# Redesigning a minibinder against a YCII-related protein

The target was the YCII-related domain-containing protein of *Actinacidiphila bryophytorum*.

Target sequence: MYLVHVHLRHREGALLPIQAPSWIVDAARQADSVEHVVVHRPASATPVLGVYLLADRLEDAEQRAADLCRHVLYARPELSGWGVTDAQVPLLRFGLDG

Starting binder sequence: SRRRRRRRRRIRLMKRMMRRQYERLRELSSDEEEEEEVARYYRAMMRIANAAEESEDFDDDEAYDAVIEPLFGFLDAMHEMLFDLEEALQ

Computed backbone of the complex, before any changes:
């Protein structure tokens, strides 16, 4: 299991809509490999999604978390202008996968 | 089983994450009462994680989820506090 921090940013520096955290969590939970999703700093211009997912490799975890978040953002007109700027397993990953 | 072994490793990973986040929060916080409350929460969650690591029930999804969800709740709370504290210290 990996924790991936997916960094989001709006083209024009807007804040996330108040409903966006629940939309993102609901969509992400539909993916079978996702254990947990949380939205950090929802009231800022640089929110971060904490995505906990099952993957065999770090690069796969990062790619799948980024792809998931892009699909969630692209599926909703209310999230127009939002994009993924980075997706990385944070330094806290010293506990490593099996 | 492979699933049980993998899930036990996940618990070890979560324990390391929890410890690191808790220690980071303590470095940034100076509120004694809040720090004590967080310390109690941390110790309770570590107790759950330690007991789960020795558990044989990790092939059962409901038993596993009942352990994992509180641990994620702790990690989520610590991440929120860390983000807030780091912003305040800039």

Every structure and every effect on binding described here came from a computational prediction, and none was measured.

## Variant 1: E80F

Relative to the starting design, E80F made the binder a poorer predicted partner for the target. The change replaced an acid in helix 3 with a large aromatic ring. Neither design could be placed reliably on the target, so no contact explained the loss, and the start remained the running best.

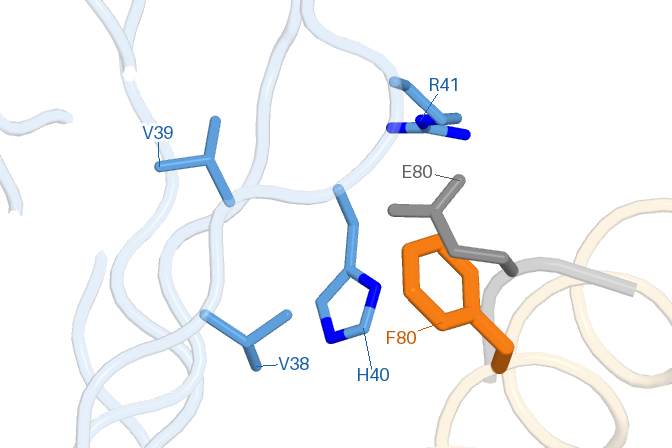
E80F beside target V38, H40 and R41, with the old side chain in gray, the new one in orange and target residues in blue. These views use one predicted model apiece and draw its polar contacts as dashes; the discussion ignores those that don't recur across predictions.

## Variant 2: F72Y and E80K

The F72Y and E80K substitutions reduced predicted affinity. Both lay in helix 3, where one added a hydroxyl to a ring and the other reversed a charge. The binding mode stayed uncertain, and the pair was dropped.

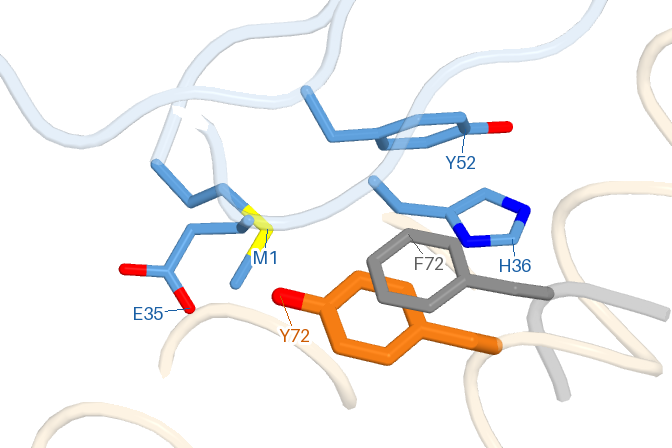
F72Y with target M1, E35, H36 and Y52.

## Variant 3: F83Y and E87Y

The F83Y and E87Y mutations compromised modelled affinity. Two tyrosines about a turn apart, late in helix 3, offered more aromatic surface but produced no well-defined complex. Neither was kept.

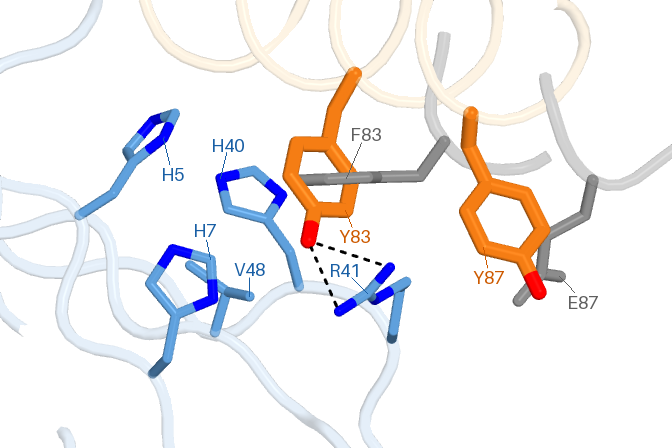
F83Y and E87Y with target H5, H7, H40, R41 and V48.

## Variant 4: R6Q and F72L

Compared with the running best, R6Q and F72L gave a poorer predicted binder. Helix 1 lost a positive charge and helix 3 an aromatic ring. There were still no dependable contacts to interpret, and both changes were discarded.

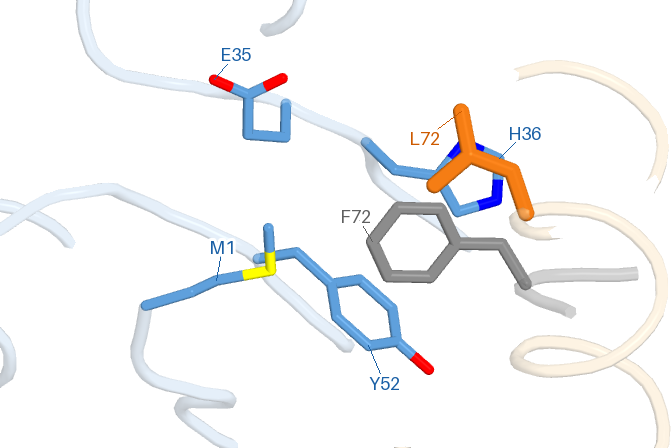
F72L with target M1, E35, H36 and Y52.

## Variant 5: F72L and E80T

The F72L and E80T substitutions lowered computed affinity. This time the leucine came with a small, neutral side chain two turns along helix 3. The binder's placement remained unresolved, and the starting sequence stood.

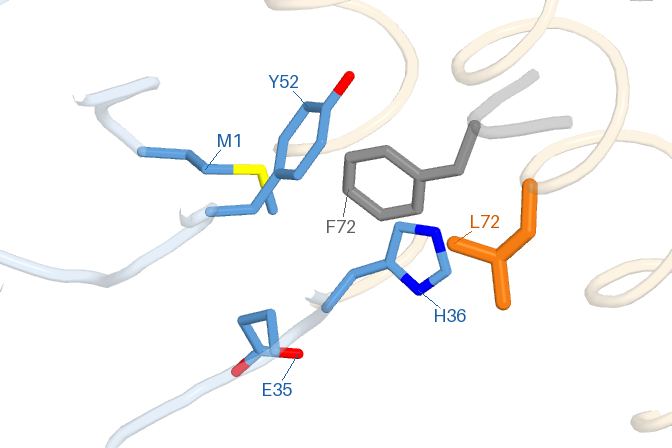
F72L beside target M1, E35, H36 and Y52.

## Variant 6: D76N and H79M

The D76N and H79M mutations weakened predicted binding. They turned an acid into its amide and an imidazole into a long, flexible thioether, both in helix 3. The modelled complex was too uncertain to suggest a cause, and neither was retained.

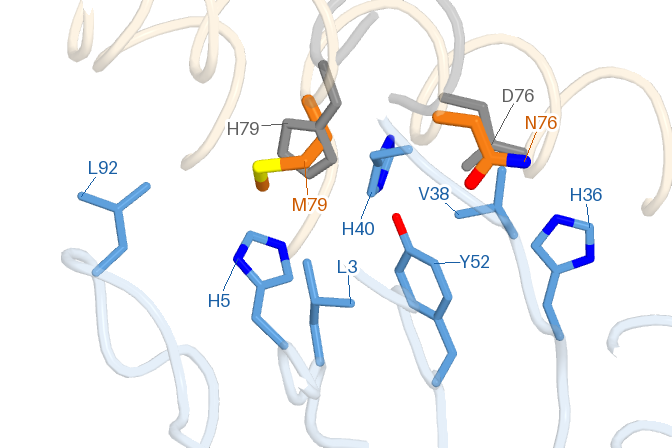
D76N and H79M with target H5, H36, V38, H40 and Y52.

## Variant 7: H79T

Relative to the running best, H79T made the design a far better predicted binder. It now adopted a well-defined position, with T79 in helix 3 resting against H40 on a target strand. Threonine is smaller than histidine and may have let the helix settle closer to the target. Because the change came alone, the gain belonged to it, and this design became the running best.

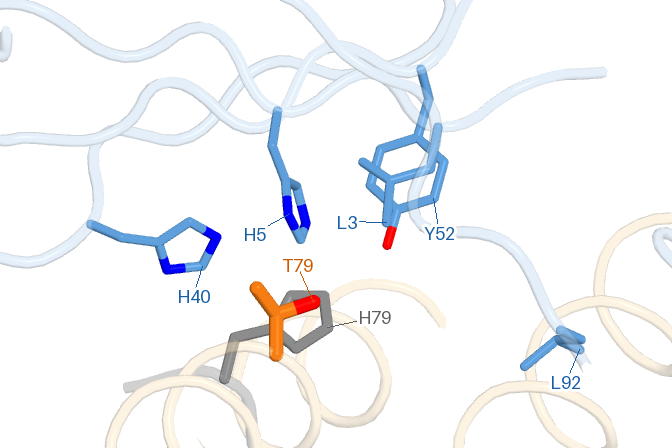
H79T with target L3, H5, H40, Y52 and L92.

## Variant 8: L13W, R24L, D76S and F83R

Together, the L13W, R24L, D76S and F83R substitutions greatly reduced predicted affinity. In helix 1, W13 kept the leucine's contact with target M1, reached target Y52 and L96, and hydrogen-bonded to the backbone of target D97. Binder L24 lost the arginine's contact with target L92.

In helix 3, D76 had hydrogen-bonded to target H36 and touched V38. The serine instead bonded to target H5 and H40, and through its backbone to Y52, while lying against L3 and Y52. Binder F83 had covered target H5, H40 and V48, whereas the arginine turned to target H7 and Q88 and formed a salt bridge with target D86.

The whole binder shifted, and its new polar bonds apparently did not repay the loss of the earlier fit. No single change could be blamed, and all four were dropped.

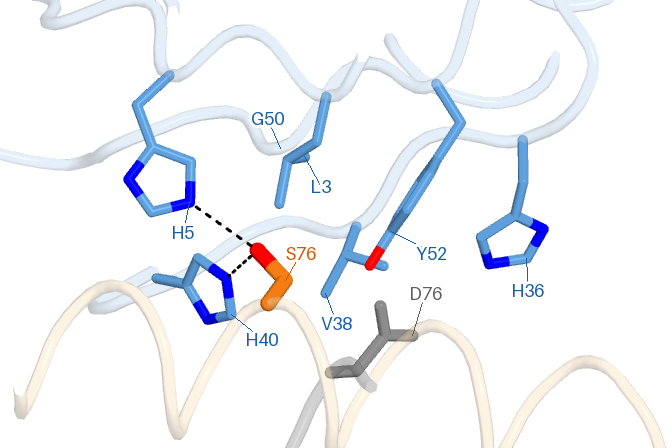
D76S with target L3, H5, H36, V38, H40 and Y52.

## Variant 9: L75I and D76Y

The L75I and D76Y mutations severely compromised modelled affinity. In helix 3, L75 had leaned on target Y52, while D76 had engaged target H36 and V38. The variant had no reliable docking position. A bulky tyrosine may not have fitted the aspartate's site, although the β-branched isoleucine could also have contributed. Both were rejected.

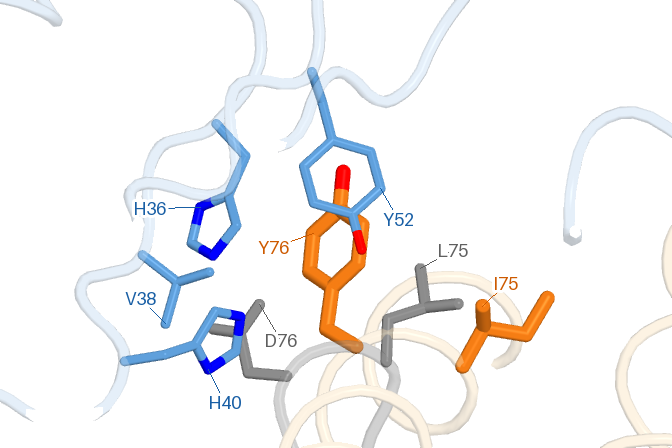
L75I and D76Y with target H36, V38, H40 and Y52.

## Variant 10: R10E and F72H

Against the running best, R10E and F72H produced a much poorer predicted binder. R10 in helix 1 had formed a salt bridge with target E35 and a hydrogen bond to its backbone, and F72 in helix 3 had lain against target H36 and Y52. The defined binding mode disappeared, plausibly because acid now faced acid, because histidine was too polar a replacement, or both. The running best was unchanged.

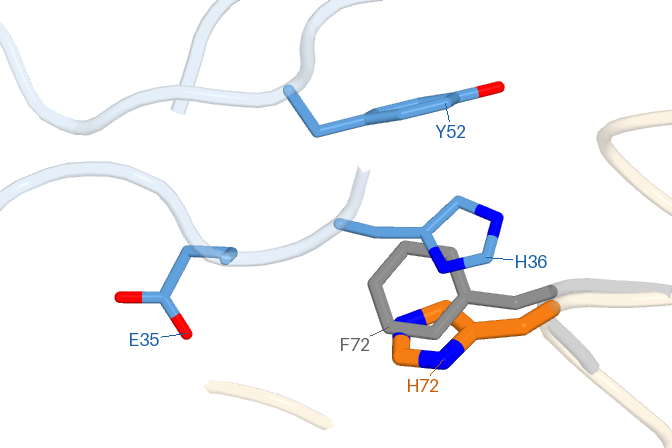
F72H, with the variant overlaid on the earlier design's pose, beside target E35, H36 and Y52.

## Variant 11: F72Q and E87Y

The F72Q and E87Y substitutions sharply reduced computed affinity. Helix 3 lost both the ring that had met target H36 and Y52 and the acid that had paired with target R41, and the binder could no longer be placed with confidence. Lost aromatic packing was a possible cause shared with variant 10, though neither variant isolated it. The pair was discarded.

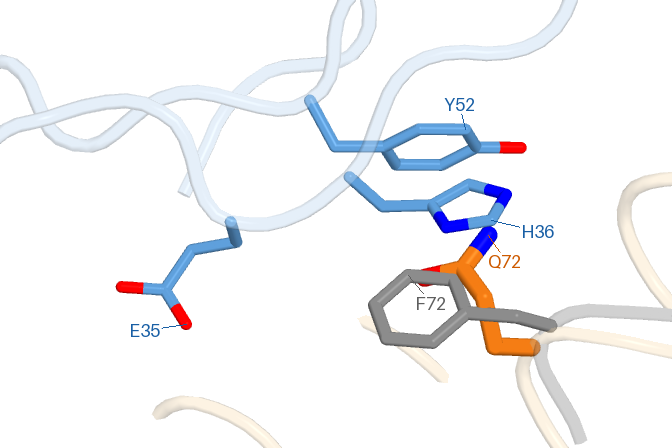
F72Q with target E35, H36 and Y52.

## Variant 12: R20L and E87A

The R20L and E87A mutations boosted predicted affinity. R20 in helix 1 had touched target L92 and formed a salt bridge with D97; the leucine sat against target L92 and R93. In helix 3, A87 gave up the salt bridge to target R41 and only grazed S44, while binder F83 gained a contact with target P42.

Both salt bridges thus seemed dispensable in this combination, perhaps because ion pairs gain little where water competes for them. The two changes were carried forward.

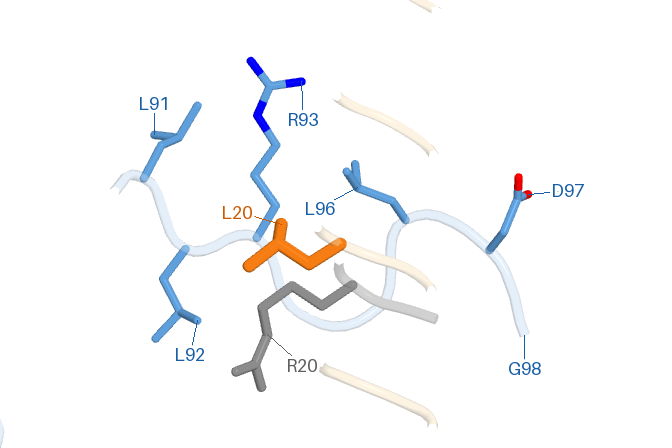
R20L with target L91, L92, R93 and D97.

## Variant 13: F72L and L75P

Relative to the running best, F72L and L75P made the design a far poorer predicted binder. Binder F72 had contacted target E35, H36 and Y52, but the leucine reached only H36. Binder P75 still touched target Y52. Elsewhere, binder D76 gained a hydrogen bond to target Y52 and binder T79 met target H5, while binder F83 lost target P42.

Proline lacks a backbone amide hydrogen and may have distorted helix 3, compounding the loss of the ring. Neither change was kept.

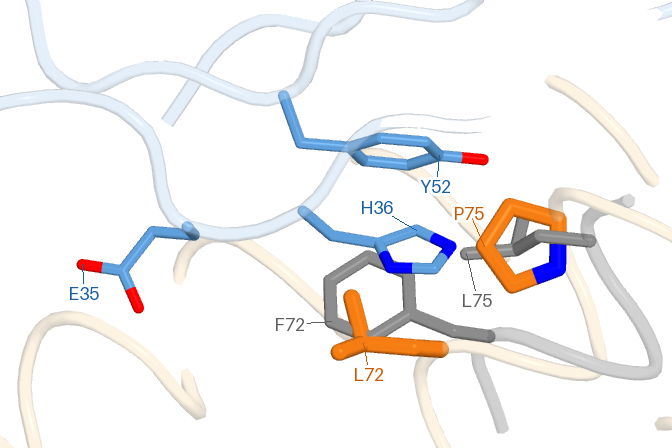
F72L and L75P with target E35, H36 and Y52.

## Variant 14: E80D and D84E

The E80D and D84E substitutions enhanced modelled affinity. Both preserved charge in helix 3 while altering reach. The shorter D80 kept the hydrogen bond to target H40 but no longer packed against it. Binder D84 had lacked a consistent partner, whereas the longer E84 hydrogen-bonded to the backbone of target A43 in a loop. Either length adjustment could have helped, and both entered the running best.

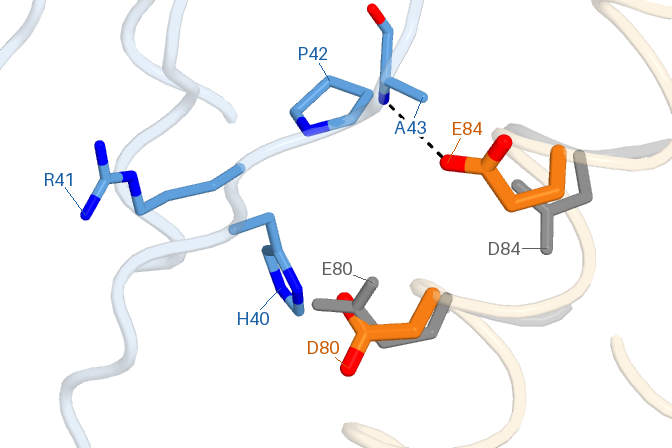
E80D and D84E with target H40, R41, P42 and A43.

## Variant 15: L20T and L75M

The L20T and L75M mutations boosted computed affinity. In the running best, binder L20 now lay against target F94, and threonine kept that contact. Binder L75 had packed against target Y52, while methionine lightly brushed target L3, Y52 and L91. Binder Q21 also gained a contact with target L91, and binder F72 with target E35.

The flexible methionine may have eased the fit of its neighbours, but the contacts gave no clear explanation. Both changes were adopted.

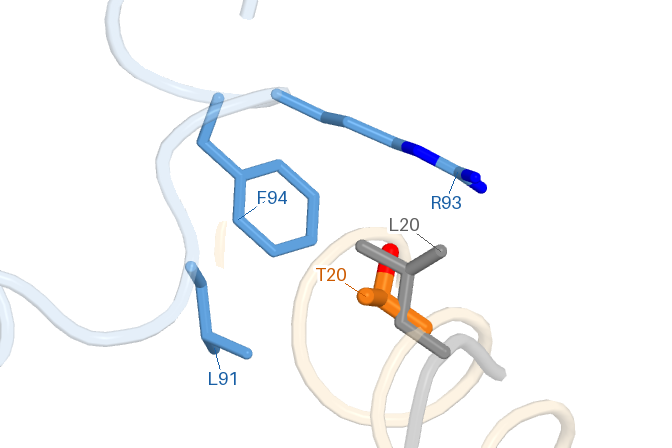
L20T with target L91, R93 and F94.

## Variant 16: T20L, Q21I, Y41R and F58L

Compared with the running best, T20L, Q21I, Y41R and F58L yielded a better predicted binder. Restoring leucine moved the contact of binder position 20 from target F94 to R93. Binder I21 met target L91 as the glutamine had, but with a wholly nonpolar side chain. Binder positions 41, in helix 2, and 58, in a loop, made no lasting target contact before or after.

Binder R10 gained a hydrogen bond to the backbone of target E35 and left target L54. Binder M17 moved from target L91 to L3, binder R24 met target L91, and binder F72 lost target M1. A better hydrophobic match around target L91 was a plausible but unisolated cause. All four changes were carried forward.

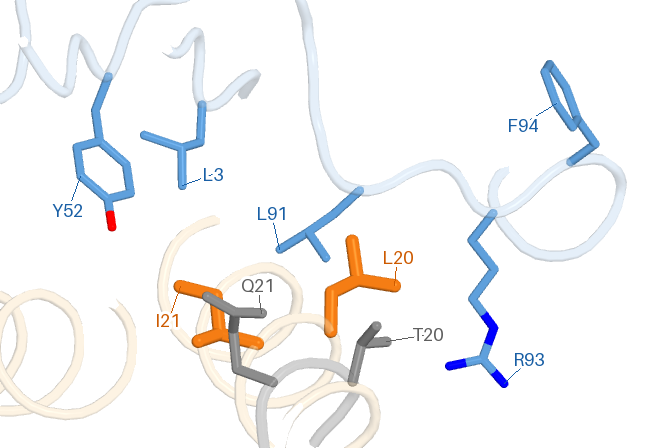
T20L and Q21I with target L3, Y52, L91, R93 and F94.

## Variant 17: E37A and F83L

The E37A and F83L mutations spared predicted affinity, leaving it about the same. Position 37 in helix 2 had no regular target partner in either form. Binder L83 retained the ring's contacts with target H5, H40 and V48 but lost P42. Binder E84 now lay against target P42 and A43, binder L20 gained target L91, and binder F72 lost target E35. Leucine appeared to supply enough nonpolar surface at position 83, but without a clear gain neither change was adopted.

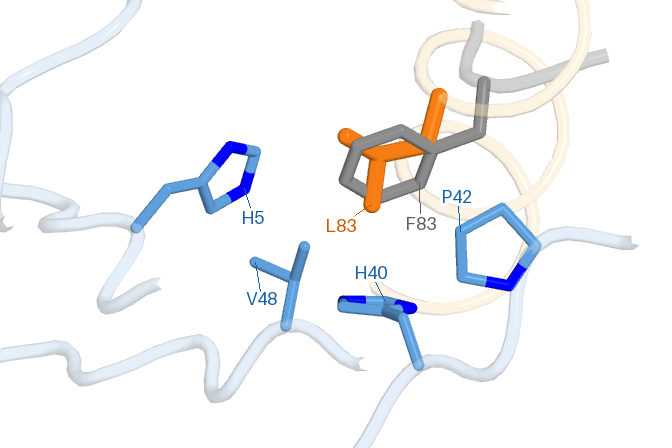
F83L with target H5, H40, P42 and V48.

## The final design and the target's preferences

Variant 16 was the best design overall and was predicted to bind far better than the start. It carried R20L, Q21I, Y41R, F58L, L75M, H79T, E80D, D84E and E87A.

Final binder sequence: SRRRRRRRRRIRLMKRMMRLIYERLRELSSDEEEEEEVARRYRAMMRIANAAEESEDLDDDEAYDAVIEPLFGFMDAMTDMLFELEAALQ

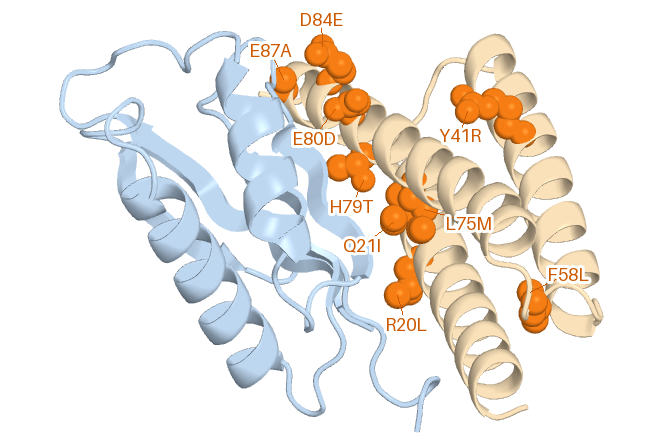
The final complex, with the target in pale blue, the binder in pale orange and side chains that differ from the start as orange spheres.

The predictions favored a binder whose helix 3 presented compact polar side chains to the target's strand histidines: D76 to target H36, and T79 and D80 to target H40. Only the benefit of T79 was shown in isolation. Hydrophobic side chains flanked this polar centre, with binder F72 on target H36 and Y52, binder M75 on target Y52, and phenylalanine or leucine at binder position 83 over target H5, H40 and V48.

On helix 1, the favored design paired a positive R10 with target E35 and gathered nonpolar L13, M14 and M17 around the target's N terminus. Binder L20, I21 and R24 met the target loop bearing L91 and R93, although position 20 also accepted threonine.

The predictions argued against histidine at binder position 79 and, in the poorly docked starting design, phenylalanine at 80. More tentatively, since these changes always came with others, they also argued against replacing binder F72 or D76, reversing the charge at 10, or introducing proline at 75 or arginine at 83.